Changing a minibinder against a bacterial Uma2 family endonuclease

The target is a bacterial Uma2 family endonuclease, or possibly one domain of it.

Target sequence: MAMAEMMVVKPKMTEEEFIKLPDDGRKYELVDGEAKEVPAGVRHDAIVMRIGYLMYPFAEKVGFLCASSAGFRMVTGNIRSPDVSLVLKGRLPEGQLPEGFMDGAPDLAIEVISPNEDWAELGRKIGEYFMSGAKQVWLVDPQAKTVTIYKSLTDVKVLHAEEEVTGGDLLPELRCKVADLISLP

Starting binder sequence: NKEEEERIESFIVFILGGAVEIFLNEENPSDELKRELIEAIEKVLEKASERAKPELRKFLEEVKSK

The two are predicted to dock like this:
């Protein structure tokens, strides 16, 4: 065995190994063969639930809205779990979600930005979503009070608190203020 | 709002970097994927600040060479 092969970094975790990890109450993604903790606080989770609440009546007409625990298999072999995901019914055989992880990115991935966000890794993740078939990615920034909508790798629009997010072809009839997505009573 | 524009540009470069990395690691990338990625990089490069151009040109060369 060549010395260089023996110096290779630790073995990459498989999807099967990832599924079998003990439940310690934390959220993980499988990234480059490692279970990477995705930090989430109570405020973050409440905003995720509010986004889901506001979108659900429109999303259920076109597909399935998934919360933070859904796993999506990227072309890289990574397993990502966006904070909120939309899977369009039309892409599904028999219109049915799989029992386990979904192949490919969701049609819409929504990420709620955390205070200590690693922006380089977030950018890499957004690239990964588009390379794995996402149609849009939304970044919800509660601190900046913005929603940034990516319709492609290069088509970006920043919406501020009093501006409206519209669903367009993806979520017909969805229209709500940025402020409403991030407002906690 | 110059600071917001620079931040958005830097983040787009991170996004493209992620996509380029994935493309370069593909064993048999499709010609269609290659064309789409080149087009995306060129589109950003057309309006890029001088600060962002060197890295965008590097991405473009890497993708074209694959």
């Amino acid at each position: 065995m060549a010395m260089a092969e023996m110096m290779v970094v630790k073995p990459k975790m498989t999807e099967e190994e990832f599924i079998k990890l003990p439940d310690d109450g934390r959220k993980y993604e499988l990234v480059d063969g490692e279970a990477k903790e995705v930090p989430a606080g109570v405020r973050h989770d409440a905003i995720v639930m509010r986004i889901g609440y506001l979108m659900y009546p429109f999303a259920e007409k076109v597909g399935f809205l998934c919360a933070s625990s859904a796993g999506f298999r990227m072309v890289t072999g990574n397993i990502r779990s966006p904070d909120v995901s939309l899977v369009l019914k039309g892409r599904l055989p028999e219109g049915q979600l799989p029992e386990g992880f979904m192949d490919g990115a969701p049609d819409l991935a929504i990420e709620v930005i955390s205070p200590n966000e690693d922006w380089a890794e977030l950018g890499r993740k957004i690239g990964e979503y588009f390379m794995s078939g996402a149609k849009q990615v939304w970044l919800v920034d509660p601190q900046a009070k913005t929603v940034t909508i990516y319709k492609s790798l290069t088509d970006v629009k920043v919406l501020h608190a009093e501006e409206e997010v519209t669903g367009g072809d993806l979520l017909p009839e969805l229209r709500c203020k940025v402020a409403d997505l991030i407002s906690l009573p | 709002n110059k600071e917001e524009e620079e931040r958005i540009e830097s983040f787009i470069v991170f996004i493209l970097g992620g996509a380029v990395e994935i493309f370069l690691n593909e064993e048999n990338p499709s010609d269609e994927l290659k064309r789409e990625l080149i087009e995306a990089i060129e589109k950003v490069l057309e309006k890029a600040s001088e600060r962002a151009k060197p890295e965008l040109r590097k991405f473009l060369e890497e993708v074209k060479s694959k």

All structures and binding effects described here, however plausible, are computed rather than measured.

The predicted affinity of the I15V, A19I variant comes out far behind that of the starting binder, our parent sequence. Both positions lie in binder helix 1. I15 touches target G123, I126 and Y150, and the shorter valine loses G123. Isoleucine at 19 keeps alanine's contacts with target M131 and L153 and adds G127. Trimming one side chain while enlarging its neighbour may seat the helix poorly, but neither change can be blamed alone.

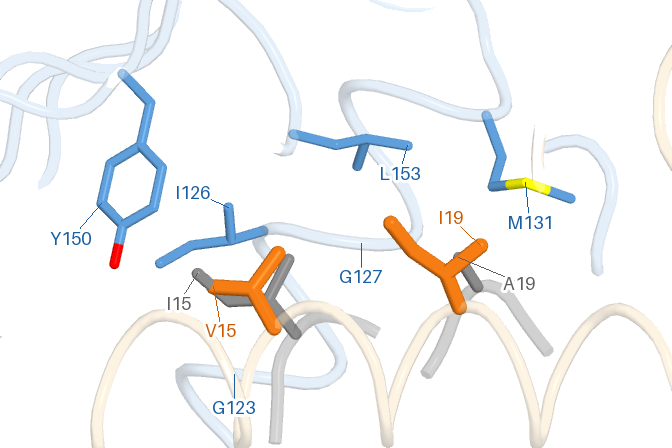
I15V and A19I near target G123, I126, G127, M131, Y150 and L153, with old side chains gray, new ones orange and target residues blue. Each close-up shows one of several predicted models, with close polar atoms joined by dashes; only those that persist from model to model count as bonds in the text.

The E21K variant is dropped, as it is predicted to bind far worse than the parent sequence. E21, in binder helix 1, forms a salt bridge with target R124, whereas lysine finds no lasting partner. The likely cost is the lost charge pair, perhaps compounded by repulsion from the arginine.

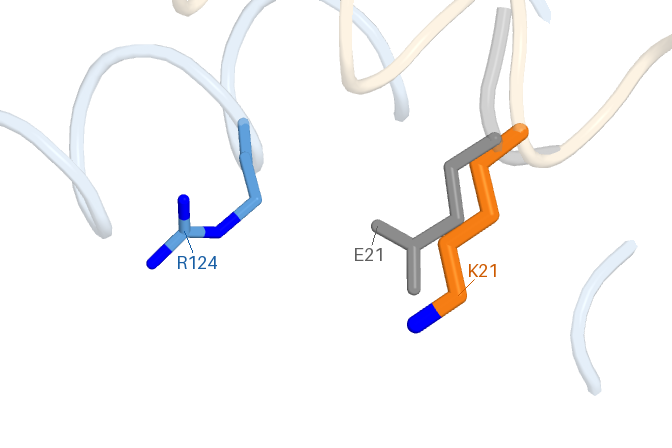
E21K beside target R124.

L33K is roughly binding-neutral in the prediction and is not kept. This position in binder helix 2 rests against target M131 with either residue. Lysine has a long hydrocarbon stem, which can plausibly stand in for leucine.

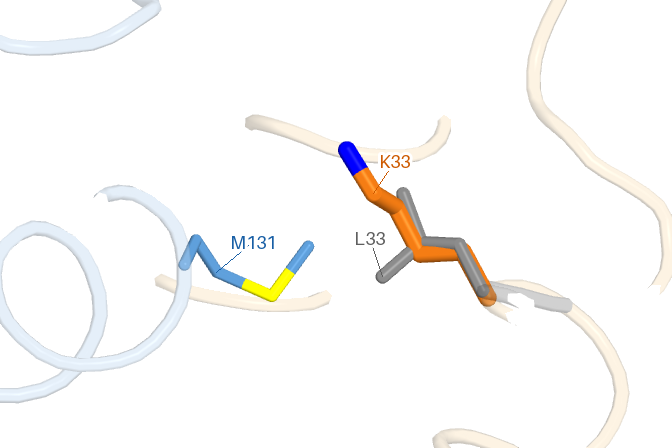
L33K beside target M131.

The computed affinity of the E21A variant falls far behind that of the parent sequence. The salt bridge to target R124 disappears again, and binder F14 loses touch with target W119. Alanine brings no positive charge, so the two changes at 21 together suggest that losing the glutamate is costly even without repulsion.

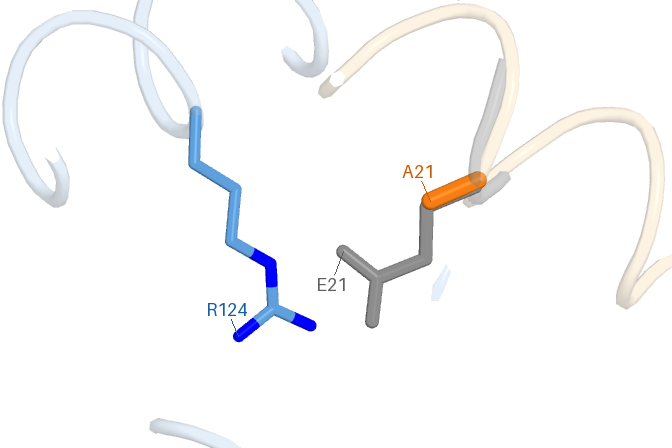
E21A beside target R124.

The F11L variant is dropped, with weaker predicted binding. From binder helix 1, F11 reaches into a largely hydrophobic pocket formed by target W119, L122, G123, I126, L139 and Y150. Leucine instead lies against target V156 and makes a backbone hydrogen bond to Y150, while several neighbouring contacts shift. This branched side chain appears to suit the pocket less well than the ring.

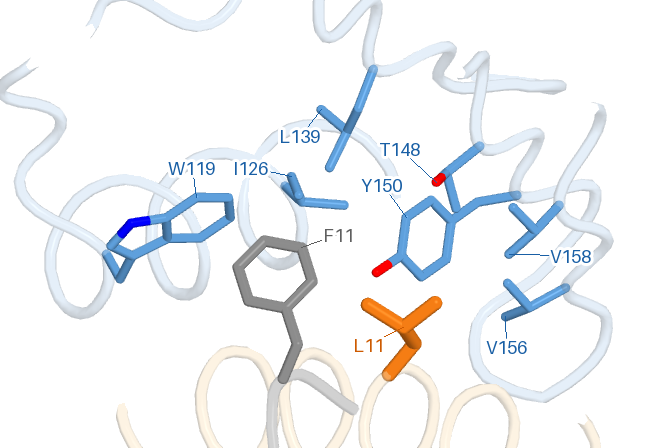
F11L among target W119, I126, L139, Y150 and V156.

I22D with K43I is a large predicted loss for binding. In binder helix 1, I22 contacts target T76, E128 and M131. Aspartate gives up M131 and places a negative charge near that of E128. In binder helix 2, I43 sits more firmly against target T154 than lysine does. Charge repulsion and lost packing at 22 are a plausible explanation, although the changes are not tested separately.

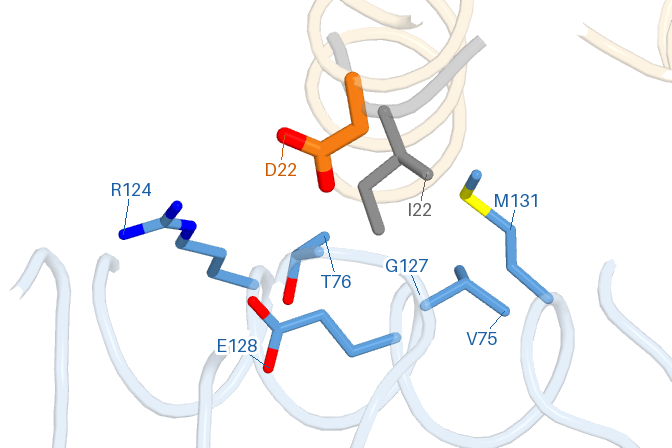
I22D among target V75, T76, R124, G127, E128 and M131.

The modelled affinity of the E4A, L33E variant comes out about even with the parent sequence, which stays unchanged. E4, early in binder helix 1, only grazes target V158 and H160, and alanine holds neither. Glutamate at 33 still meets target M131. With either charge apparently tolerated, position 33 seems undemanding.

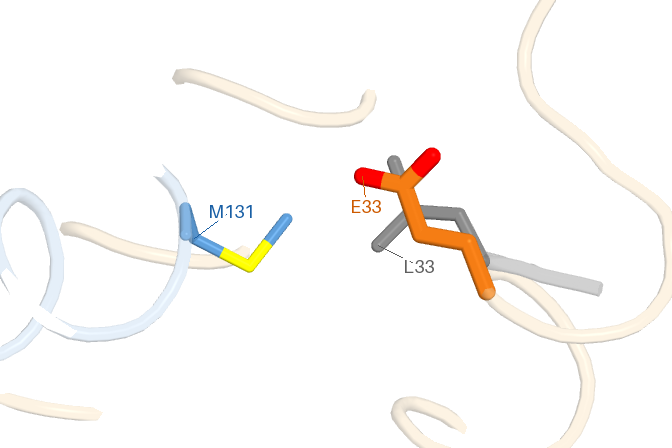
L33E beside target M131.

The E4P, I15L, A19D, L33M variant is dropped, since it is expected to bind far worse. It cannot be placed reliably on the target, so there are no new contacts to interpret. Proline could disturb helix 1, leucine reshapes the side chain facing target I126 and Y150, and aspartate puts a charge where alanine meets the hydrophobic target residues M131 and L153. Any of these might contribute.

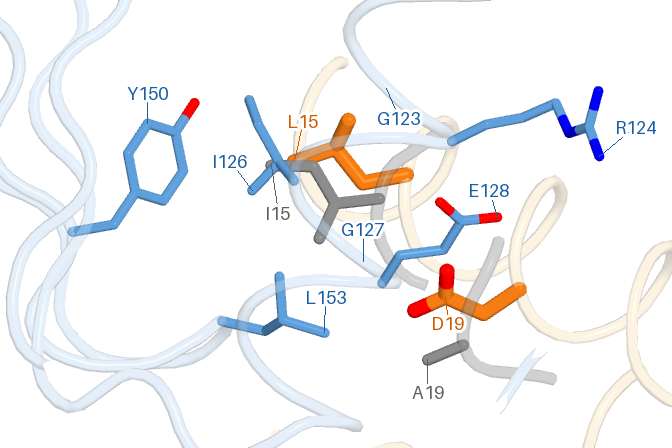
I15L and A19D near target G123, I126, G127, Y150 and L153.

I12L with F14Y is a predicted gain for binding, and this variant becomes the parent sequence. Both changes are in binder helix 1. Tyrosine retains phenylalanine's contacts with target W119 and A120 and also reaches G123. I12 brushes target L153 and V156, and leucine extends that light contact to Y150 and T154. Broader coverage of the target may explain the gain, but the credit belongs to the pair.

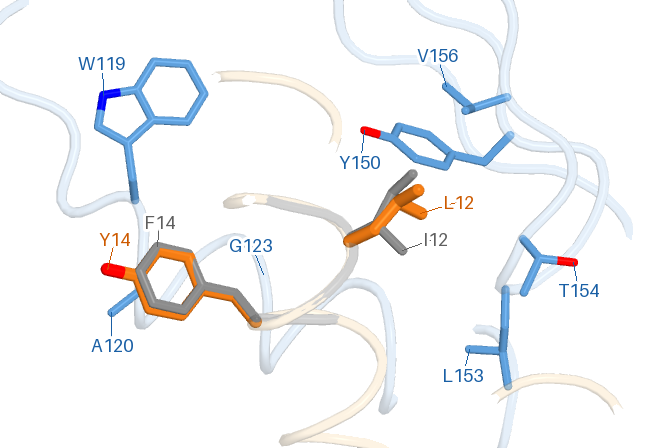
F14Y and I12L with target W119, A120, G123, Y150, L153, T154 and V156.

The predicted affinity of the D31E variant, set against the new parent sequence, comes out about even, and D31 stays. Neither residue at this site in binder helix 2 makes a persistent contact with the target. The charge is also unchanged, so a neutral result is unsurprising.

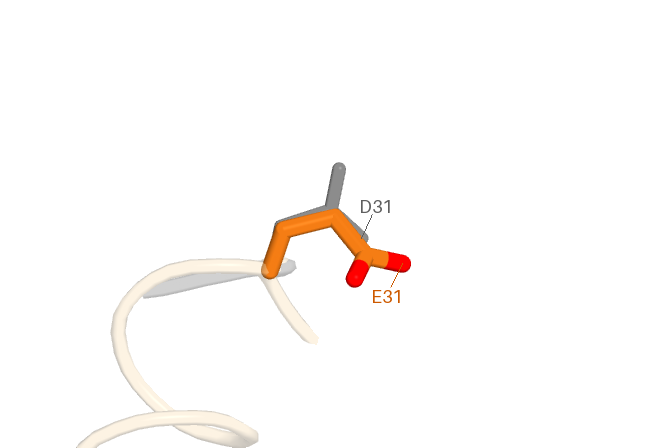
D31E, with no target residue close enough to be drawn.

The I8V, I15L, A19G, E21L variant is dropped for far weaker predicted binding. No dependable bound arrangement emerges. In the parent sequence, all four helix 1 residues engage the target: I8 at V158, I15 at G123, I126 and Y150, A19 at M131 and L153, and E21 at R124. Losing the glutamate is already a suspect, and glycine tends to destabilize helices, but the individual effects cannot be separated.

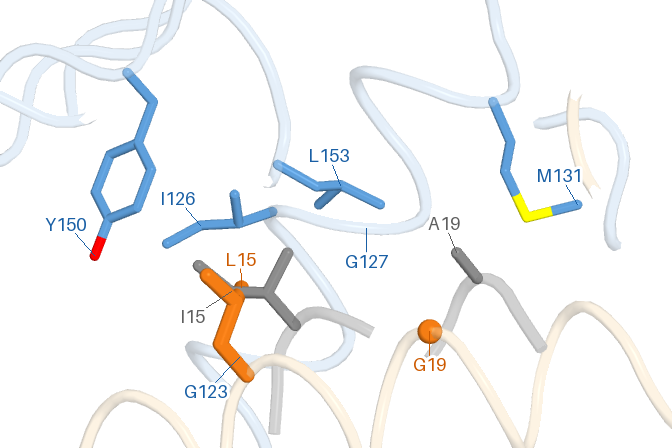
I15L and A19G near target G123, I126, G127, M131, Y150 and L153.

The combination of E26M, E46A, R57E and S65A is a computed gain for binding, and all four changes enter the parent sequence. None of the old residues holds a stable contact with the target. Afterwards M26, in a binder loop, just skims target M131, while A46 in helix 2 and E57 and A65 in helix 3 remain unengaged. The contacts do little to explain this gain.

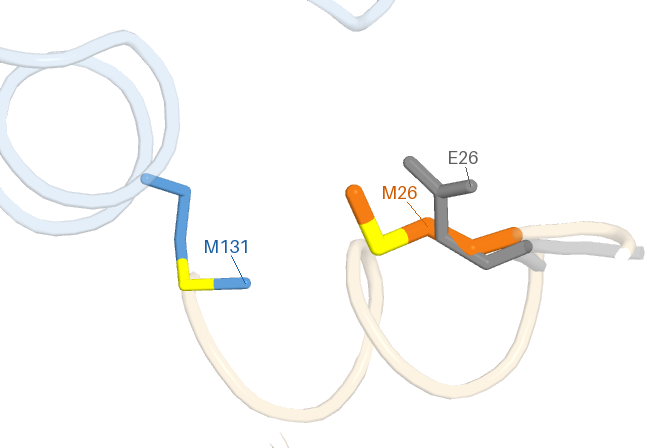
E26M beside target M131.

The predicted affinity of the F11M variant comes out ahead of the parent sequence, and the change is carried forward. Of the target pocket residues that phenylalanine touches, methionine keeps only W119 and L122. Meanwhile, binder L12 settles against target T154 and V156, and binder I15 gains target L153. Flexible, unbranched methionine may let the helix sit better while holding part of the pocket, which leucine at 11 largely leaves. That comparison is imperfect, because F11L is made in an earlier parent sequence.

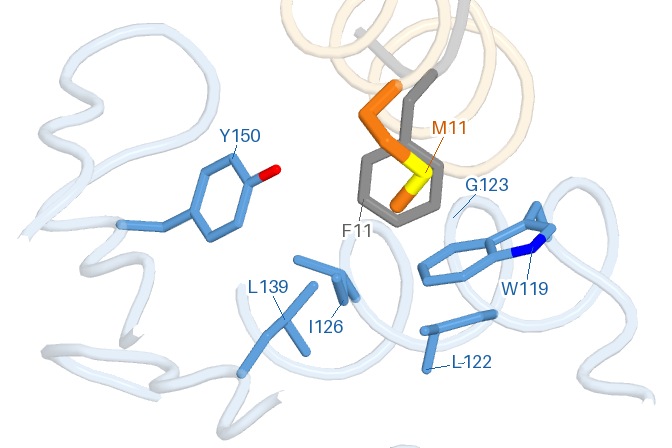
F11M among target W119, L122, G123, I126, L139 and Y150.

The L12F, A40M variant is dropped, as it is modelled to bind the target worse. Phenylalanine keeps leucine's contacts with target T154 and V156 and adds L153. In binder helix 2, methionine presses against target L153 and T154, which alanine scarcely reaches. The added contacts do not account for a loss, though two larger side chains might crowd the same target loop.

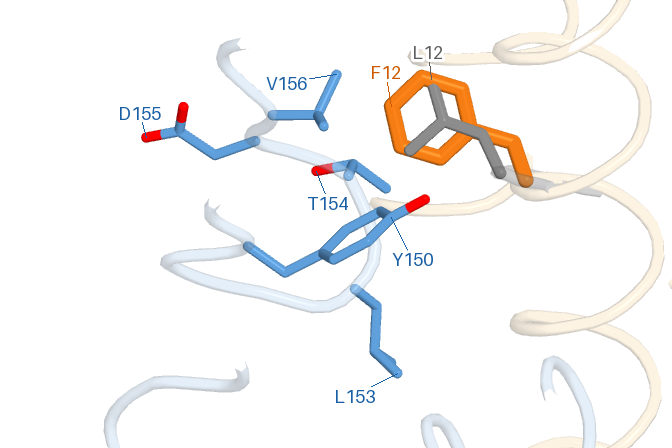
L12F near target Y150, L153, T154, D155 and V156.

F23L is predicted to be about binding-neutral, so the parent sequence keeps F23. Both side chains at this helix 1 position make only glancing contact with target M131, which suggests that the ring adds little to the interface.

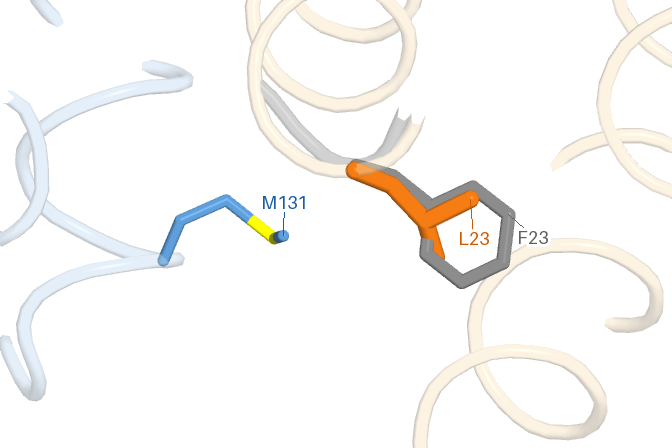
F23L beside target M131.

The best design overall carries F11M, I12L, F14Y, E26M, E46A, R57E and S65A, and is predicted to bind far better than the starting binder, with a confidently modelled interface.

Final binder sequence: NKEEEERIESMLVYILGGAVEIFLNMENPSDELKRELIEAIEKVLAKASERAKPELEKFLEEVKAK

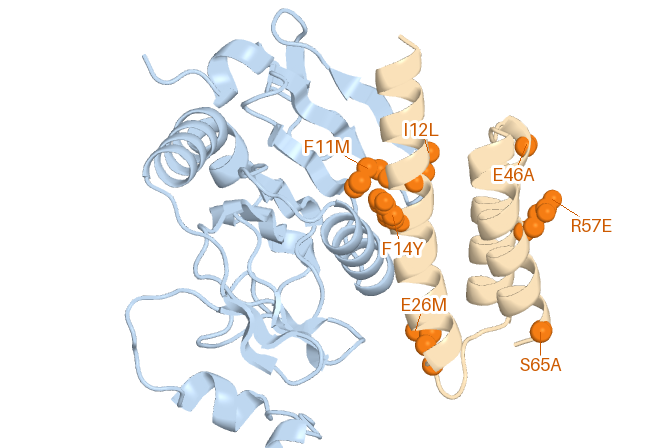
The whole final complex, with the target pale blue, the binder pale orange and side chains that differ from the start as orange spheres.

For this target, the predictions favor a binder helix with a closely fitted, mostly hydrophobic face. They prefer methionine at 11 against target W119 and L122. They also favor, as a pair, leucine at 12 against target T154 and V156 and tyrosine at 14 against target W119, A120 and G123. Isoleucine at 15 covers target I126 and Y150, a small alanine at 19 meets target M131 and L153, and isoleucine at 22 lies against target T76, E128 and M131. Binder I8 and L16 extend this face to target V158 and L153, while L33 and V44 add contacts from helix 2.

Among polar residues, the predictions favor keeping glutamate at 21. Both single replacements are very costly, although its salt bridge to target R124 is not among the final model's contacts. Binder E4 touches target V158 and hydrogen-bonds to H160 in that model, yet appears dispensable in the starting binder. Positions 23, 31 and 33 tolerate the changes tried.

The predictions argue against leucine at 11. With less certainty, since the evidence comes from combined changes, they also disfavor reshaping 15, replacing the alanine at 19, placing an acid at 22 next to target E128, and enlarging 12 and 40 together.